Designing a nanobody against an Aureimonas XRE-family transcriptional regulator

Target sequence: MTQPDPTDVHVGRIIRARRMAKGLTLGQLAHGIGVSHQQVHEYEKGANRVSASTLYRMAGVLGITPDAFFHDLSTPMPPPAPPVESRPG

Starting nanobody sequence: QVQLVESGGGSVQAGGSLRLSCAASGQTSSIYVRGWFRQAPGKEREGVAALFPGTKSTYYADSVKGRFTVSLDNAKNTVYLQMNSLKPEDTALYYCAAIAYVEGDDDYDDLKIYWGQGTQVTVSA

A model of the two together, with the target as the first chain:
Amino acid sequence: MTQPDPTDVHVGRIIRARRMAKGLTLGQLAHGIGVSHQQVHEYEKGANRVSASTLYRMAGVLGITPDAFFHDLSTPMPPPAPPVESRPG
Amino acid sequence: QVQLVESGGGSVQAGGSLRLSCAASGQTSSIYVRGWFRQAPGKEREGVAALFPGTKSTYYADSVKGRFTVSLDNAKNTVYLQMNSLKPEDTALYYCAAIAYVEGDDDYDDLKIYWGQGTQVTVSA
Repeated sequence: MTQPDPTDVHVGRIIRARRMAKGLTLGQLAHGIGVSHQQVHEYEKGANRVSASTLYRMAGVLGITPDAFFHDLSTPMPPPAPPVESRPG
Repeated sequence: QVQLVESGGGSVQAGGSLRLSCAASGQTSSIYVRGWFRQAPGKEREGVAALFPGTKSTYYADSVKGRFTVSLDNAKNTVYLQMNSLKPEDTALYYCAAIAYVEGDDDYDDLKIYWGQGTQVTVSA
């Protein structure tokens, strides 16, 4: 089963949210990190994993430190013990 | 779907203050960013301030740092923009925005930006 890793999906969503909040286009971010427009699109969807070096360059363009990509934008899921009950969501 | 309703715009003299409000309704648990943008006549819309509810981090444009403050009242699902020491250059149509996750679509755009209708802020010299 080839599903996107939830961490990659999360990182991609953070990249996109930060880019959009600053008013940057895909092309502007792509140019700033030296990749194609399509590669940024794939990173933002979690469809392509982002190397550590690319995350470092992205952090620079977005004006954040790299740890921000792993911070929770909301409080989604505690890692250890999912609820077993009724309507998980 | 997220609906946004702005209020609080108006006219003030330079040095004055205004507080803008933006109430959100609908699927607000999926909101990643609550932000403010502005557009002056003949200029491009620019980001002014944003709040990231999950991390509580904020962003401010350089032109407003130290004068504007964004805050969130979770109980009312309302974000505020406190604008102090207003200058004529702050005159613009101000829009609140929310960037939210939209589940179930397989295409590129699983984050959607929602806009309010805008509220005018006019600062007289």

The target is a transcriptional regulator from Aureimonas with an XRE-family helix-turn-helix domain. The site spans a helical stretch from R13 to K22, nearby residues such as K45, H71 and D72, and a proline-rich tail from T75 to V84. Numbering is sequential along each chain, with no antibody scheme, and mutations are always in the binder, mostly in its three binding loops, the CDRs. All structures and outcomes here are computed, and none has been checked by experiment. The starting design has no reliably predicted placement on the target.

Round 1. Y to P at position 108, in CDR3, is predicted to be deleterious. Proline removes an aromatic ring and restricts the backbone, but neither design has a dependable pose, so contacts cannot explain the result.

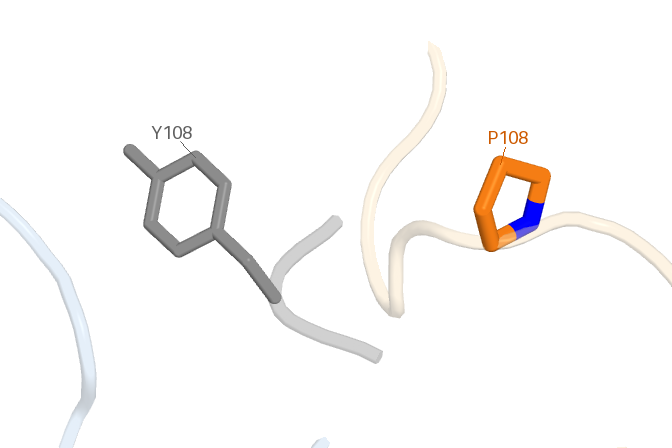
Y to P at 108, with the old binder overlaid on the new pose and no target residue near enough to draw; close-ups show old side chains gray, new ones orange and target residues blue. Each close-up shows one of several predicted models, with close polar atoms joined by dashes; only those that persist from model to model count as bonds in the text.

Round 2. F to I at position 52 and G to Y at 54 in CDR2, with D to N at 110 in CDR3, are together predicted to be deleterious. One ring leaves, another arrives and a negative charge disappears, while the placement stays uncertain.

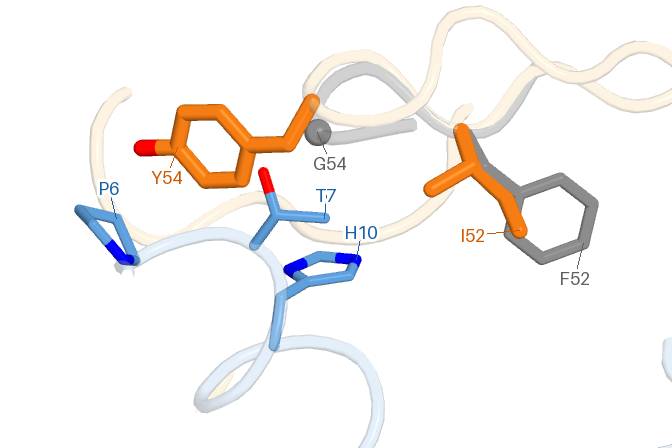
F to I at 52 and G to Y at 54 near target P6, T7 and H10, with the old binder overlaid.

Round 3. For D to A at position 107, D to S at 109 and L to N at 111, the prediction is deleterious. CDR3 gives up two acids and a hydrophobic side chain without finding a settled position.

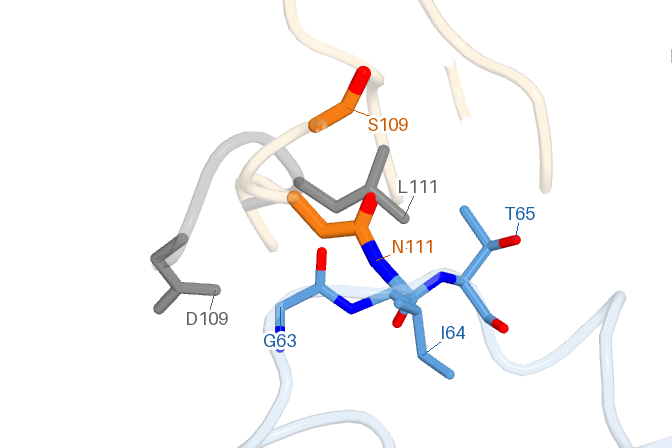
L to N at 111 and D to S at 109 near target G63, I64 and T65, with the old binder overlaid.

Round 4. P to F at position 53, Y to L at 59 and L to F at 111 are predicted to be deleterious as a group. All three new side chains are hydrophobic, but no trustworthy interface emerges to interpret.

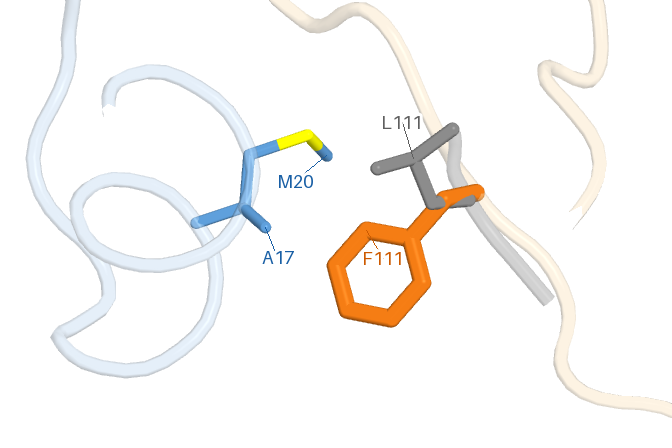
L to F at 111 near target A17 and M20, with the old binder overlaid.

Round 5. Y to M at position 108 is predicted to be deleterious. Flexible methionine, like rigid proline, fares worse than tyrosine, though the uncertain pose hides the reason.

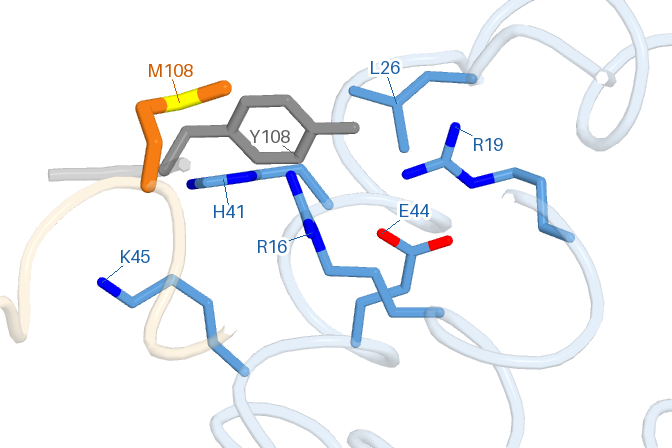
Y to M at 108 near target R16, E44 and K45.

Round 6. Y to R at position 32, in CDR1, has a deleterious predicted effect. A positive charge replaces a ring, with no dependable contacts before or after. The starting design remains the best design so far.

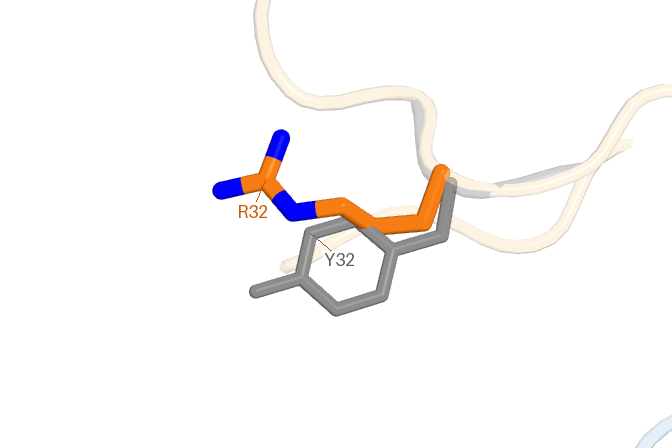
Y to R at 32, with the old binder overlaid and no target residue near enough to draw.

Round 7. G to R at position 54 and Y to L at 101 are predicted to be beneficial, and both are kept. A defined pose appears. Binder R54 hydrogen-bonds to the backbone of target T75 and P76 and lies against T75, M77 and P78. Binder L101 rests on target R13 and P80 and makes a backbone-to-backbone hydrogen bond with A81. A proline-rich tail offers free carbonyls and nonpolar rings, which plausibly suit arginine and leucine respectively.

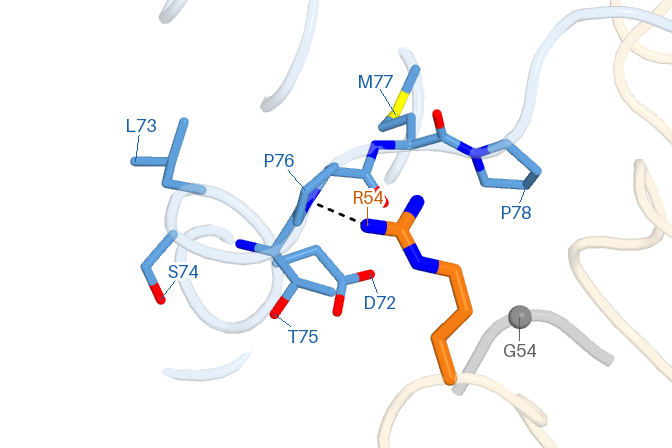
G to R at 54 beside target T75, P76, M77 and P78.

Round 8. S to A at position 30, L to F at 111 and I to L at 113 are predicted to be deleterious. Before the change, binder S30 touches target P80 and A81, L111 nestles among R13, R16, A17 and M20, and I113 grazes M20. Afterwards the pose is uncertain. Phenylalanine may be too bulky for leucine's place, but it is not tested alone.

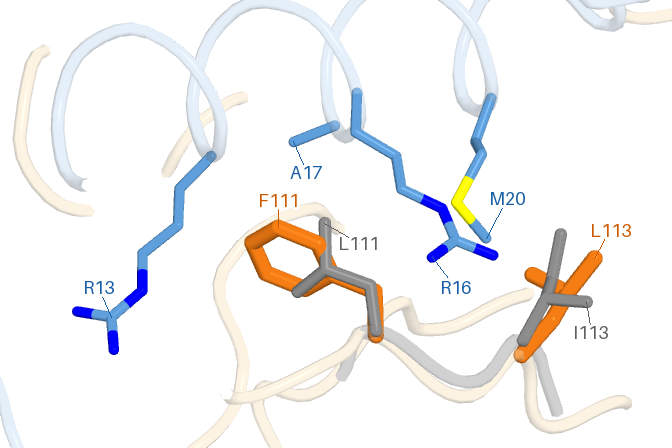
L to F at 111 and I to L at 113 beside target R13, R16, A17 and M20.

Round 9. Y to S at position 108, L to F at 111 and I to A at 113 give a strongly deleterious prediction. The ring that meets target K45 is removed, the side chain near M20 shrinks, and position 111 grows again. No reliable pose survives.

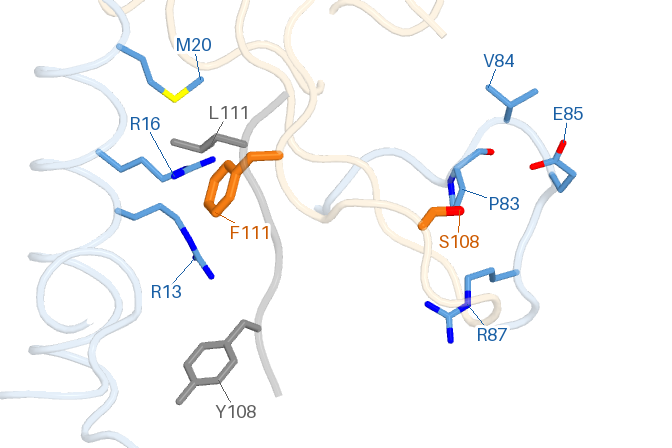
L to F at 111 and Y to S at 108, overlaid on the earlier pose, with target R13, R16, M20 and V84.

Round 10. T to E at position 55, E to P at 103 and I to M at 113 are predicted to be beneficial and carry forward. Where threonine only brushes target H71 and D72, E55 forms a salt bridge with R18 and a backbone hydrogen bond to H71. M113 makes fuller contact with target M20, while P103 gives up glutamate's contacts with P80, A81 and P83. The pose shifts: binder Y32, F52 and Y108 reach target A17, A21 and V9 respectively, and R54 loses its hydrogen bonds to the tail. Charge pairing and better helix coverage may outweigh the losses.

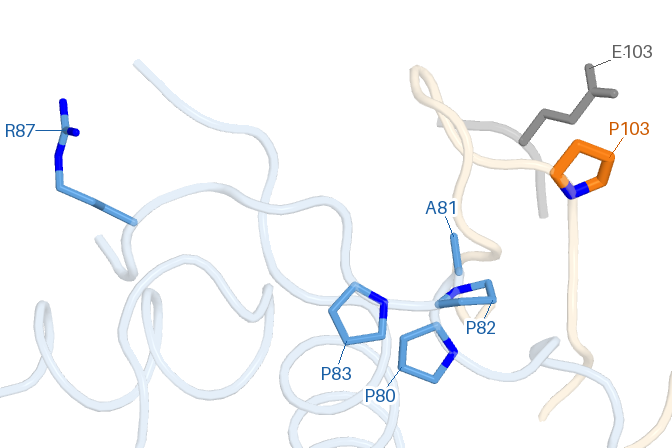
E to P at 103 beside target P80, A81, P82 and P83.

Round 11. Y to A at position 32, F to L at 52 and I to M at 99 are predicted to be strongly deleterious. The original residues line the target helix, with Y32 at I14 and A17, F52 at R18 and A21, and I99 at M20 and A21. The variant cannot be placed reliably, perhaps because two broad rings are gone.

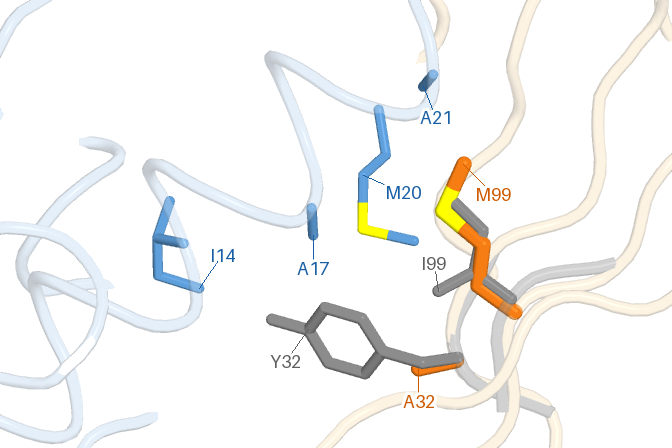
I to M at 99 and Y to A at 32, overlaid on the earlier pose, with target I14, A17, M20 and A21.

Round 12. D to I at position 109 is predicted to be beneficial and joins the best design so far. Aspartate only skims target R13, whereas isoleucine sits against P80. Binder Y32 also gains contact with target R13 and M77, and F52 with A17. This single mutation suggests that covering the proline is worth more than keeping an acid loosely near an arginine.

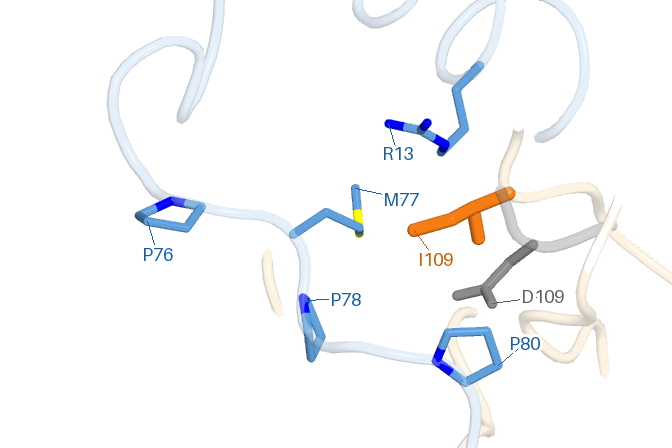
D to I at 109 beside target R13, M77, P78 and P80.

Round 13. With Y to R at position 32, E to G at 55 and K to G at 112, the predicted effect is strongly deleterious, and the pose dissolves. Glycine at 55 cannot pair with target R18, and arginine at 32 would bring like charge toward target R13. Binder K112 has only a marginal contact with M20 to lose, so the other two mutations seem likelier causes.

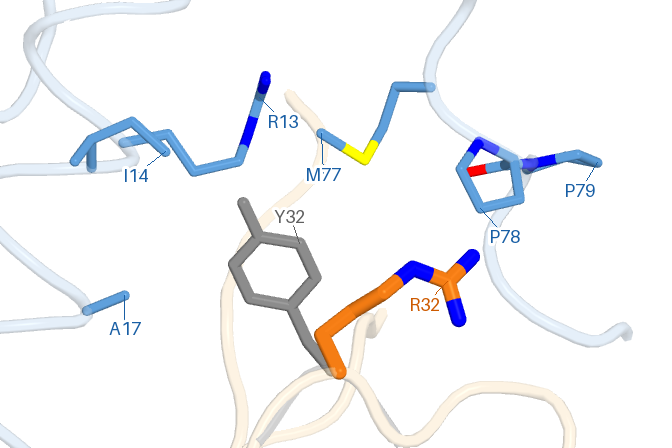
Y to R at 32, overlaid on the earlier pose, with target R13, I14, A17 and M77.

Round 14. S to V at position 57, T to I at 58 and D to E at 110 are predicted to be strongly deleterious. Valine loses serine's hydrogen bond to target R18, and position 58 loses its faint contact there. E110 keeps the salt bridge to target R16 and adds one to K45, and binder P103 reaches A81. However, binder E55 comes close to the like-charged target D72, Y32 leaves R13, and R54 loses a regained hydrogen bond to T75. An extra salt bridge does not guarantee a better prediction.

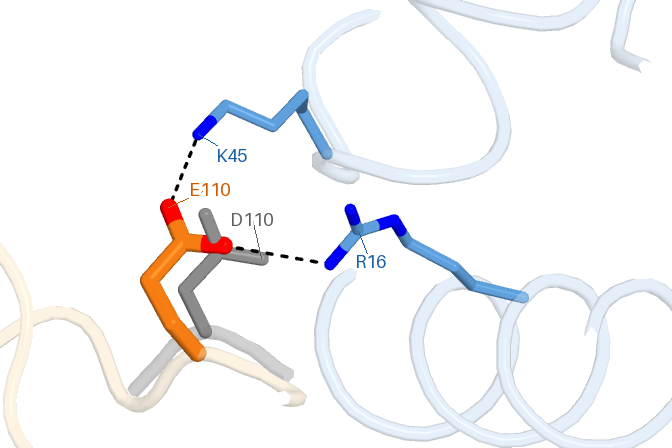
D to E at 110 beside target R16 and K45.

Round 15. Y to N at position 32 and I to F at 109 also yield a strongly deleterious prediction. Asparagine only grazes target A17, where tyrosine spans R13, A17 and M77. F109 meets target R13 instead of P80, and binder L111 loses R13. Both mutations appear to weaken the links between helix and tail.

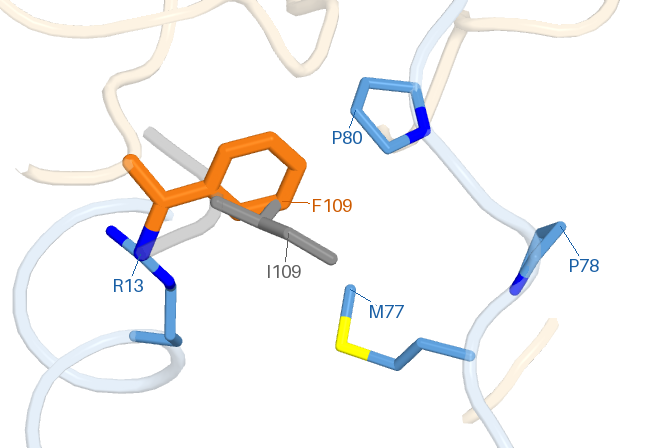
I to F at 109 beside target R13, M77, P78 and P80.

Round 16. Y to H at position 32, R to L at 54 and I to F at 99 are predicted to be strongly deleterious, leaving no dependable pose. Leucine cannot make arginine's hydrogen bonds to the target's T75 and P76 backbone. Histidine is smaller than tyrosine, and phenylalanine may crowd target M20 and A21, but these effects cannot be separated.

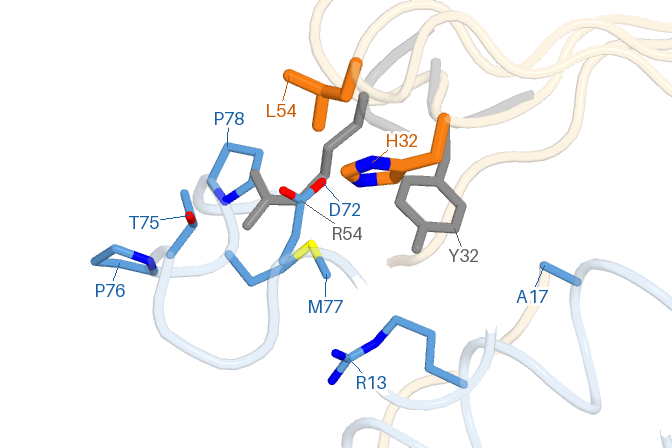
R to L at 54 and Y to H at 32, overlaid on the earlier pose, with target R13, A17, T75 and P76.

Round 17. Y to F at position 32, R to M at 34 and A to V at 100 are predicted to be beneficial and are kept. F32 retains target R13, A17 and M77 and adds I14, suggesting that the ring matters more than the hydroxyl. Position 34 makes no lasting contact either way, and V100 just reaches target A81. Binder S30 gains hydrogen bonds to the backbone of target P79 and A81 and contact with P80, while P103 loses a contact with P80.

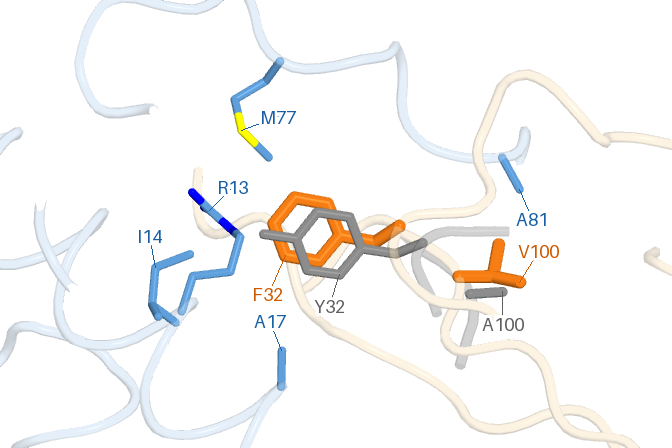
Y to F at 32 and A to V at 100 beside target R13, I14, A17, M77 and A81.

The round 17 design is the best overall, with a confidently modelled interface and a far better prediction than the start. It carries the mutations from rounds 7, 10, 12 and 17.

Final nanobody sequence: QVQLVESGGGSVQAGGSLRLSCAASGQTSSIFVMGWFRQAPGKEREGVAALFPREKSTYYADSVKGRFTVSLDNAKNTVYLQMNSLKPEDTALYYCAAIVLVPGDDDYIDLKMYWGQGTQVTVSA

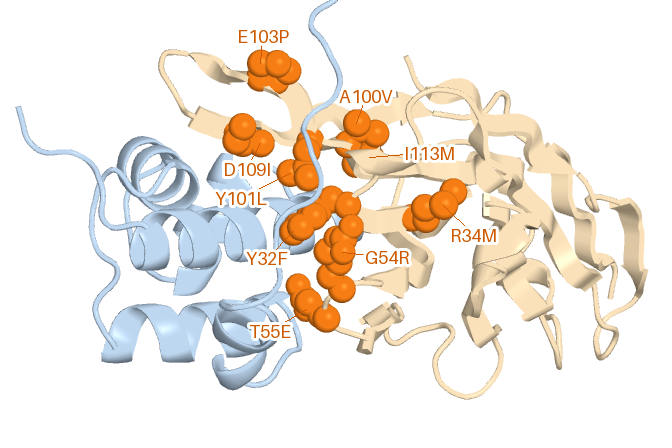
The whole final complex, with the target pale blue, the binder pale orange and side chains that differ from the start as orange spheres.

The predictions favor a binder that holds the helix and the tail together. A large hydrophobic ring at binder position 32 bridges them, while F52, I99, L111 and M113 cover the helix face around target A17, M20 and A21. On the tail, they favor aliphatic L101 and I109 against target P80, serine at 30 to hydrogen-bond with the backbone, and arginine at 54, which finally lies against T75 and P78 without its earlier hydrogen bonds. The target's arginines are met by polar partners: E55 and S57 for R18, and D110 for R16. Binder Y108 rests on target K45.

The predictions disfavor small or charged residues at 32, phenylalanine at 99, 109 or 111, and losing the partners of target R18. Most of this evidence comes from grouped mutations, so only the preference for isoleucine over aspartate at 109 is isolated within a defined interface. Binder E55 remains close to target D72, a possible repulsion to avoid worsening.